The target was the bacterial hemolysin expression modulating protein: MLKSPKAESNLREVYLLKFRKCSTTETLDKVFERILDKLNDEGGAINEITSLNGAYDHRRAEIYMKKIYDKIPASVWSLIPDDI

The starting nanobody, numbered sequentially along its chain, was: QVQLQESGGGLVQPGSSLRLSCAASGFTFSSYWMHWVRQAPGKGPEWVSIIALFRDVINYATSVKGRFSISRDNPSKTLYLQMNSLRPEDSAVYYCARPARGADSGDPLANLDYRGQGTQVTVSS

Folding the sequences together gives this model.
């Protein structure tokens, strides 16, 4: 079955919903670092780490664009600098 | 333009050490998590290691944990992989990679941006 495992797709969404409570990159970065440190201390699997990072990148893009996206289009990604 | 250049591979005996380097240019290196991935002849790619932006979060494939050490130097835009106690099964072309923007999968291999030629590591008696 080529459908994505629900746990993996849900994990990214769970992180994104947590990050959506942050309205500034300063607050977002602190929450991200806290979750990442805990995950690292617990020996989190690579799929958990990449889901966390994917959600973080998504939320930084939303803050930059001042807009909520379900999926950020490639054309929008092209407007966002690498170092924001 | 984004460039990644791997180096430091070679032909070594089992039990040897090697240090791989990955020189990055054309992007803000310090803003990207970085990965090492390897591919042996006739096999699919195998994820090896990941390092966070600030070197404080690191993870490894179970097959290399305890023997390999990833590190980075953000000022010099260089990623490293220290490989100790090398085994014949570590023989592969090693690539560094950055995450592609917009990744929506937890699979570390599915959304990596490969730009280099890789560096060959051959461990043989």
């Amino acid at each position: 079955m080529l459908k994505s495992p629900k746990a993996e797709s849900n994990l990214r969404e769970v992180y994104l919903l947590k990050f959506r409570k942050c309205s500034t990159t300063e607050t977002l970065d602190k929450v991200f670092e806290r979750i990442l440190d805990k995950l690292n201390d617990e020996g989190g699997a690579i799929n958990e780490i990449t889901s966390l990072n994917g959600a973080y990148d998504h939320r930084r893009a939303e803050i930059y664009m001042k807009k909520i996206y379900d999926k950020i289009p490639a054309s929008v990604w092209s407007l966002i600098p690498d170092d924001i | 333009q984004v460039q990644l250049q791997e180096s430091g591979g070679g032909l070594v005996q089992p039990g040897s050490s090697l240090r791989l380097s990955c020189a990055a240019s054309g992007f803000t290196f310090s803003s990207y998590w970085m990965h090492w991935v390897r591919q042996a002849p006739g096999k699919g790619p195998e994820w090896v290691s990941i390092i966070a932006l600030f070197r404080d979060v690191i993870n490894y494939a179970t097959s290399v944990k305890g023997r390999f050490s990833i590190s980075r130097d953000n000022p010099s835009k260089t990623l490293y992989l220290q490989m100790n106690s090398l085994r014949p099964e570590d023989s592969a072309v090693y690539y560094c990679a950055r995450p592609a923007r917009g990744a929506d999968s937890g699979d570390p291999l599915a959304n990596l941006d490969y730009r280099g030629q890789g560096t060959q590591v051959t461990v043989s008696s």

All structures and outcomes here are computed predictions, and none has been checked by experiment.

The first candidate made two changes to the binder, V57I in CDR2 and P99E in CDR3. Val57 had rested against target Leu36 and Asn40, while Pro99 only grazed target Asn53. The pair ranked higher than the start and became the running best. Ile57 kept the same partners and Glu99 hydrogen-bonded to Asn53, while the binder's Gly102 gained backbone hydrogen bonds to target Arg12 and Asp57. These bonds may have outweighed those lost elsewhere in CDR3, though neither change was tested alone.

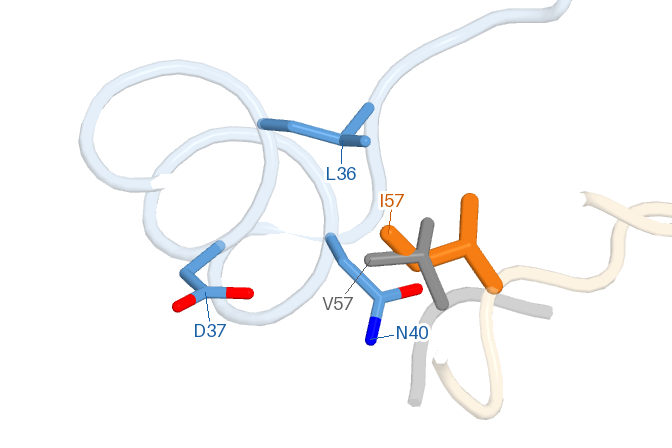
V57I beside target Leu36, Asp37 and Asn40, with the old side chain gray, the new one orange and target residues blue. These views use one predicted model apiece and draw its polar contacts as dashes; the text counts only contacts that most of the models share.

Next came D56Y, R101S and G106D. The binder's Arg101 had contacted target Trp77 and formed a salt bridge with Asp82, whereas Asp56 and Gly106 merely brushed target Asn40 and Asn47, respectively. The calculation strongly disfavored this candidate. It could not be placed reliably on the target, so losing the arginine was only a plausible explanation.

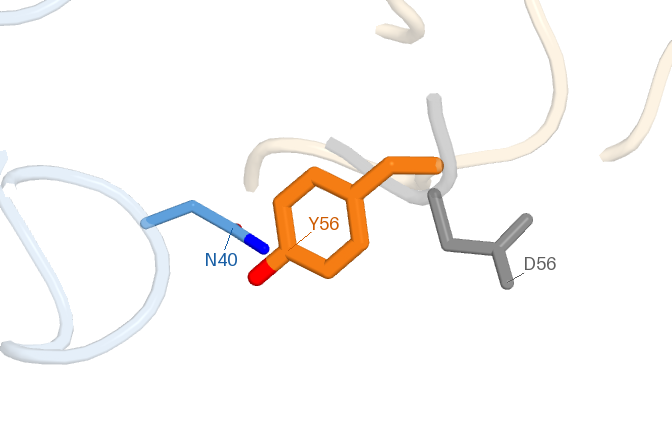
D56Y near target Asn40, overlaid on the earlier pose.

I58T altered a CDR2 residue that had scarcely reached target Asn40. It was predicted to improve binding and was carried forward. The smaller, more polar threonine made the same marginal contact, leaving the gain unexplained.

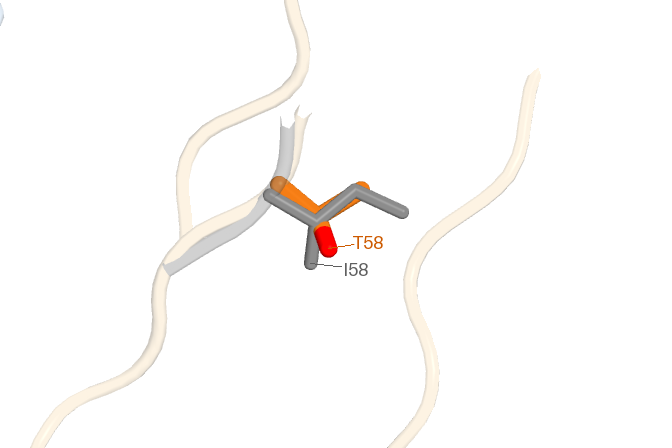
I58T, with no target residue close enough to draw.

S31L and I50W enlarged two binder side chains. Ser31 in CDR1 had skimmed target Asp82 and Asp83, and Ile50 in CDR2 had sat against target Ile46. The candidate ranked far below the running best and had no dependable pose. Tryptophan may have been too bulky beside Ile46, but the leucine could also have contributed.

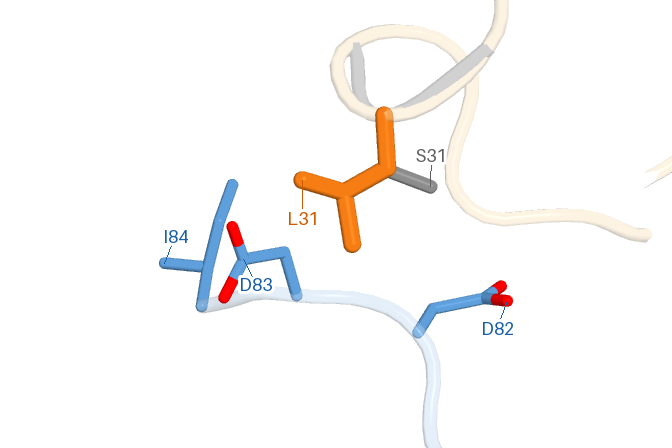
S31L near target Asp82, Asp83 and Ile84, overlaid on the earlier pose.

G102N added a side chain to the CDR3 glycine whose backbone bonded to target Arg12 and Asp57. This single change was predicted to impair binding severely, and no convincing complex emerged. Glycine fits tight spaces and allows unusual backbone angles, and the loop probably needed one or both properties.

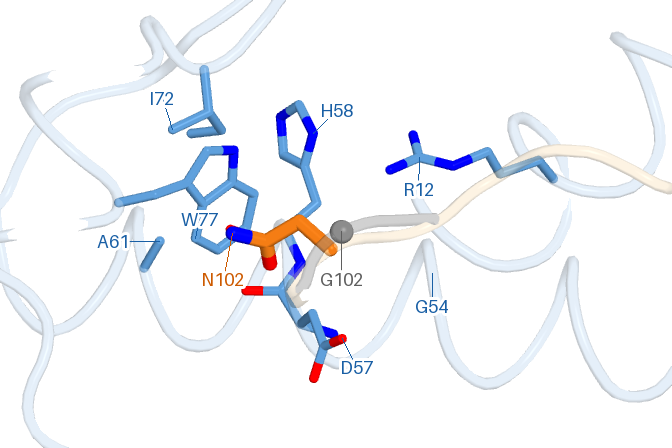
G102N among target residues including Arg12, Asp57 and Trp77, overlaid on the earlier pose.

Another candidate combined W33F, D56N and the reversion I57V. In CDR1, Trp33 had touched target Leu36 and Ile49 and hydrogen-bonded to Asn53. In CDR2, Asp56 had no steady partner, and Ile57 lay against target Leu36 and Asn40. The trio far outperformed the running best in silico and replaced it.

Phe33 gave up the hydrogen bond but nestled against target Phe32, Ile49 and Asn53. Val57 added target Leu39 and Ile49 to its position's partners, while Asn56 only grazed the target. The binder's Ile50 and Leu53 also gained nonpolar contacts. A closer hydrophobic fit seemed the likely reason, although no single change could be credited.

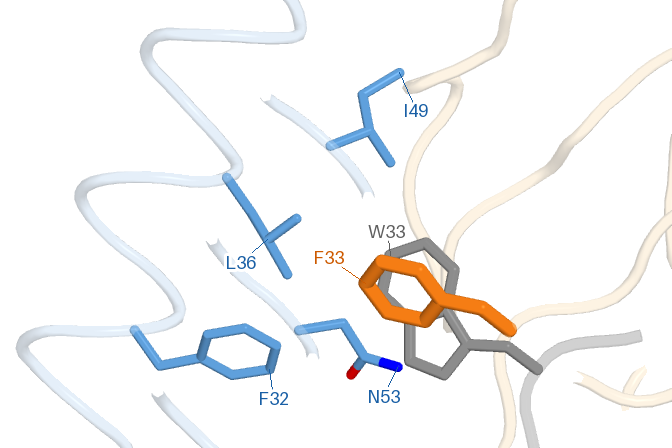
W33F beside target Phe32, Leu36, Ile49 and Asn53.

F33W and N56D then reversed two of those changes, together with D104Y in CDR3. Phe33 had contacted target Phe32, Ile49 and Asn53, Asn56 had brushed target Asn40, and Asp104 had touched target Arg12 and paired with Lys71. This combination ranked much lower. Trp33 regained its hydrogen bond but lost Phe32, and several neighboring hydrophobic contacts disappeared. Tyr104 traded the salt bridge for packing and a hydrogen bond to the backbone of target Ile72. Either exchange could have been costly.

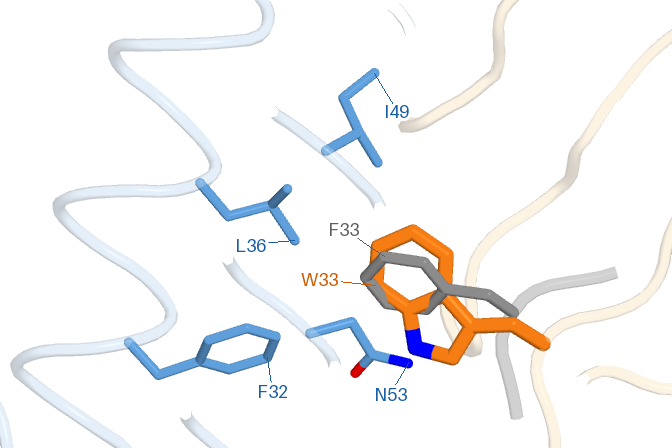
F33W beside target Phe32, Leu36, Ile49 and Asn53.

I50T and N59D both fell in CDR2, where Ile50 had leaned on target Ile46 and Ile49 and Asn59 had hydrogen-bonded to the backbone of target Gly44. The pair was heavily disfavored by the calculation. Both new residues touched only Ile46. Threonine offers less nonpolar surface, and aspartate cannot donate a hydrogen bond as asparagine does, so both changes may have hurt.

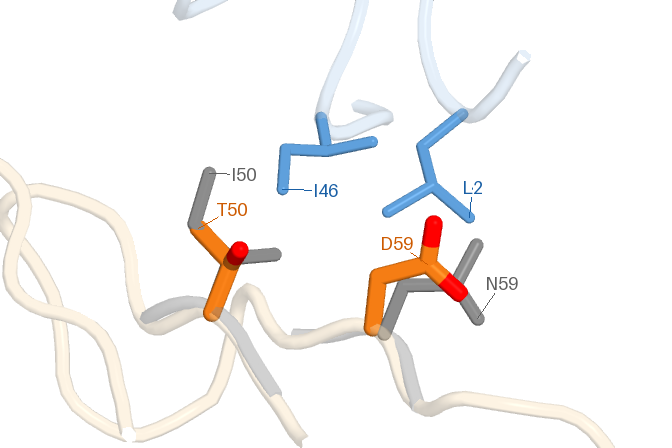
N59D and I50T near target Leu2 and Ile46, with the old binder overlaid on the new pose.

F33W appeared again, now with D107N and P108L in CDR3. Phe33 had occupied its site beside target Phe32, Asp107 had no lasting contact, and Pro108 had rested on target Ile46. The candidate underperformed badly in silico. Leu108 additionally reached target Thr50 and Asn107 stayed unengaged, while Trp33 bonded to target Asn53 but lost Phe32. The same neighboring hydrophobic contacts vanished as with the previous F33W, suggesting that the larger ring disturbed the fit.

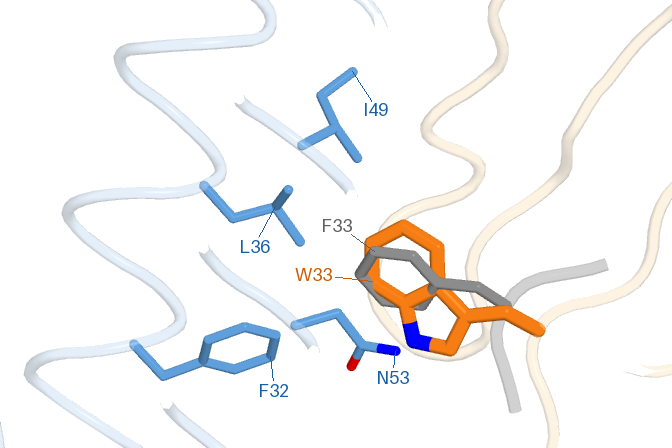
F33W with target Phe32, Leu36, Ile49 and Asn53.

F27L, Y32I and G102M spanned CDR1 and CDR3. The binder's Phe27 had grazed target Asp82, its Tyr32 had hydrogen-bonded to that residue, and its Gly102 had bonded to target Arg12 and Asp57. The result ranked far lower, without a trustworthy pose. This was consistent with a need for glycine at 102, though removing the tyrosine hydroxyl may also have mattered.

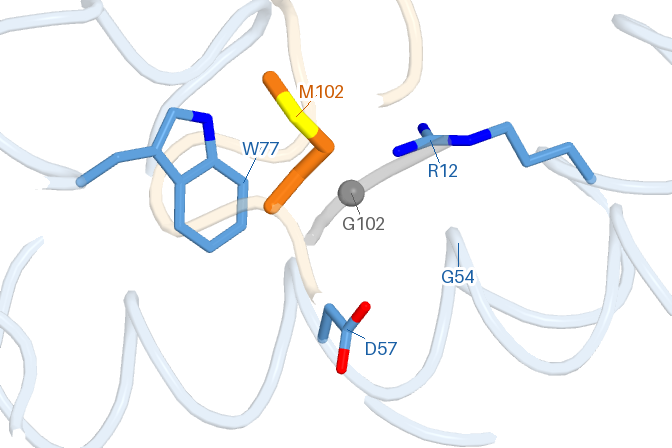
G102M near target Arg12, Gly54, Asp57 and Trp77, overlaid on the earlier pose.

G106S changed a different CDR3 glycine, one in glancing contact with target Glu8. The ranking hardly moved, and the running best stayed. Serine made the same faint contact, suggesting room for a small side chain, although a salt bridge between binder Arg55 and target Asp37 was lost.

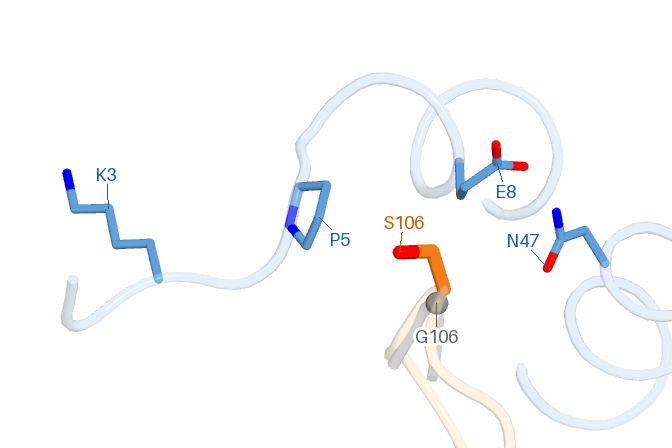
G106S near target Lys3, Pro5, Glu8 and Asn47.

L53S shortened a CDR2 side chain that had pressed against target Phe32. The calculation favored it, making it the new running best. Ser53 hardly reached Phe32, but the binder's Phe54 now packed there, and its Arg55 settled against target Asp37. The smaller residue may have let its neighbors fit more closely.

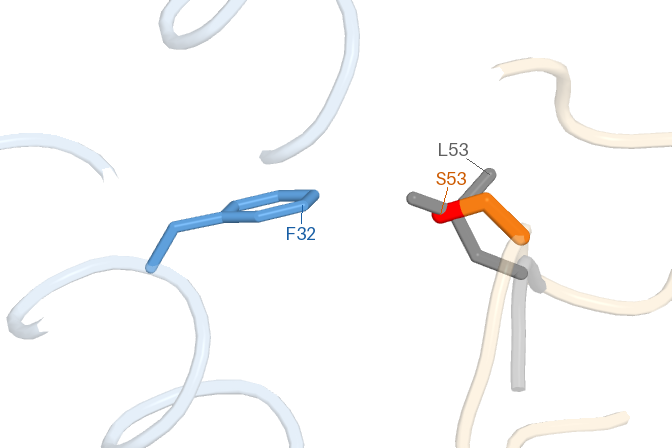
L53S beside target Phe32.

With T58S, the binder lost a methyl group from a residue lightly touching target Gly44 and Ile49. Predicted binding was essentially unchanged, so threonine was retained. Serine kept both slight contacts, implying that the methyl contributed little.

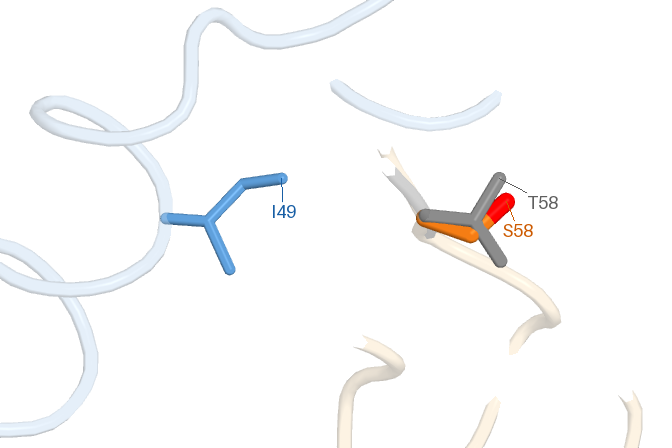
T58S near target Ile49.

N59F put an aromatic ring in place of the binder amide that bonded to the backbone of target Gly44. It ranked far lower. Phe59 lay against target Gly44, Ala45 and Ile49, but the hydrogen bond was gone, and the binder's Ile50 and Val57 lost hydrophobic contacts. As with N59D, the amide's bond appeared hard to replace.

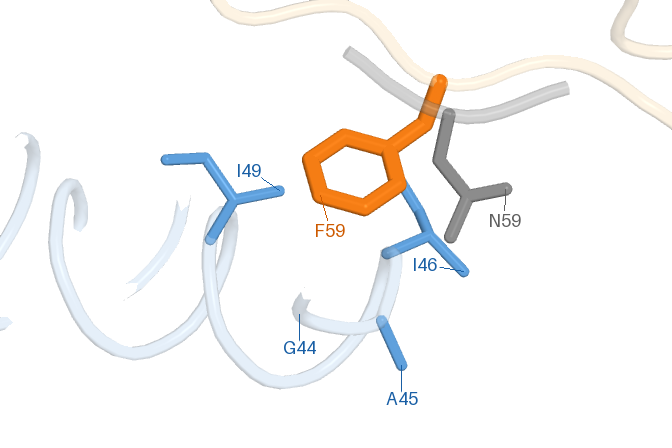
N59F beside target Gly44, Ala45, Ile46 and Ile49.

T28H, S53L and A100H changed one residue in each CDR. Thr28 had touched target Asp82 and bonded to it through the backbone, while Ser53 and Ala100 had skimmed target Phe32 and Asp57, respectively. Together they were predicted to impair binding greatly. His28 contacted target Asp82 and Ile84 without that bond, and His100 remained peripheral. Leu53 reclaimed Phe32 as the binder's Phe54 and Arg55 lost packing, which probably explained part of the drop.

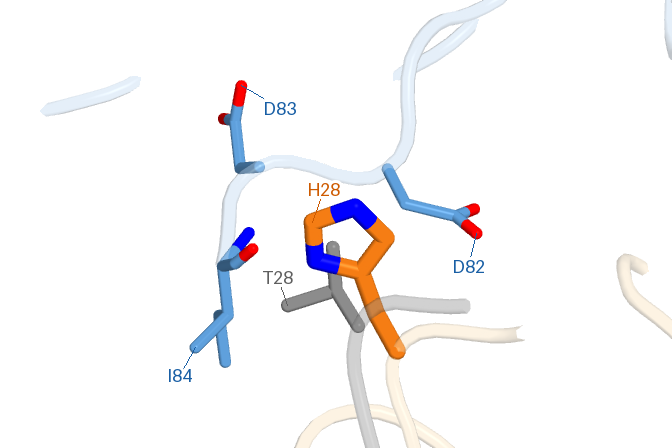
T28H beside target Asp82, Asp83 and Ile84.

D104E lengthened an acidic CDR3 residue that had rested against target Arg12. It ranked about level with the running best and was not kept. Glu104 formed a salt bridge with target Lys71 instead, apparently an even trade.

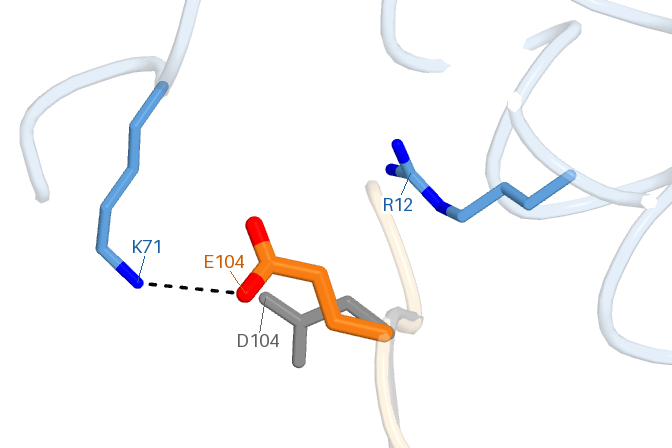
D104E near target Arg12 and Lys71.

F33N replaced the CDR1 ring touching target Phe32, Ile49 and Asn53 with a small amide. In silico, it underperformed by a wide margin. Asn33 kept only a faint contact with Asn53, and was probably too short and polar to fill this largely hydrophobic site.

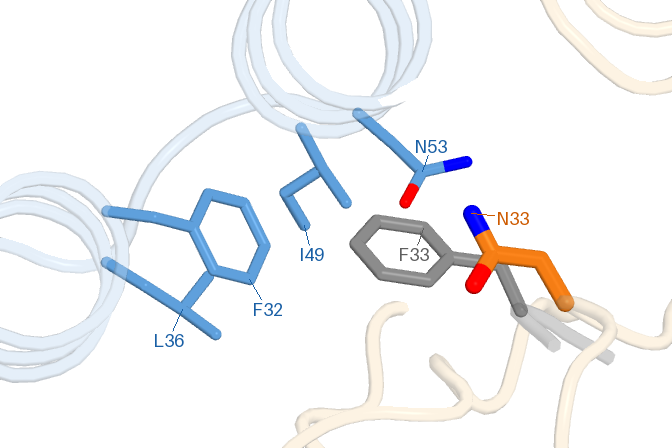
F33N near target Phe32, Leu36, Ile49 and Asn53.

R101S, on its own, removed the CDR3 arginine that lay against target Trp77 and formed salt bridges with Asp57 and Asp82. The candidate was strongly disfavored by the calculation, and its pose was uncertain. Serine has neither the reach nor the charge to pair with those acids, a likely reason here and in the earlier combination.

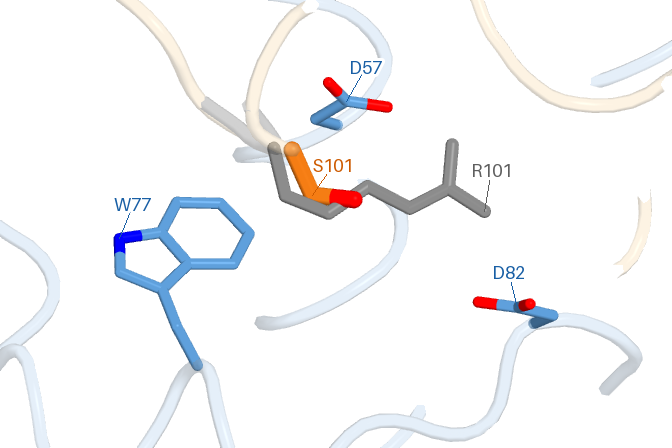
R101S near target Asp57, Trp77 and Asp82, overlaid on the earlier pose.

The best design overall carried W33F, L53S, D56N, I58T and P99E. It ranked far higher than the start and had a confidently predicted interface.

Its sequence was: QVQLQESGGGLVQPGSSLRLSCAASGFTFSSYFMHWVRQAPGKGPEWVSIIASFRNVTNYATSVKGRFSISRDNPSKTLYLQMNSLRPEDSAVYYCAREARGADSGDPLANLDYRGQGTQVTVSS

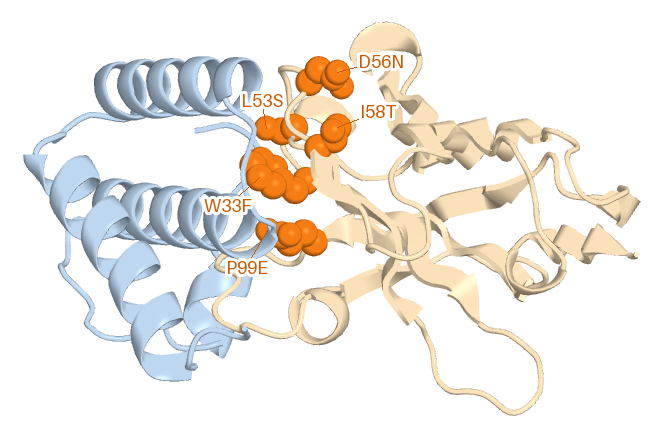
The final complex, with the target pale blue, the binder pale orange and side chains that differ from the start as orange spheres.

Against this target, the predictions favored a binder that covered the hydrophobic surface around target Phe32, Leu36, Ile46 and Ile49 without crowding it. The binder's Phe33, Trp47, Ile50, Phe54, Val57 and Pro108 supplied that cover, with a small serine preferred at 53 and threonine or serine at 58. Candidates that restored tryptophan at 33, put asparagine there, or replaced Ile50 with a bulkier or more polar residue ranked much lower, although of these only F33N was tested alone.

The predictions also favored specific polar partners: a long, positive Arg101 for target Asp57 and Asp82, a glycine at 102 offering its backbone to target Arg12 and Asp57, and the Asn59 amide for the backbone of target Gly44. In the modelled complex, binder Thr28 and Tyr32 also bonded to target Asp82, Arg55 to target Asp37, and Glu99 to target Asn53. Conservative changes at binder positions 104 and 106 made little difference. The clearest things to avoid were removing the arginine at 101, adding a side chain at 102, and trading the hydrogen bond at 59 for hydrophobic bulk.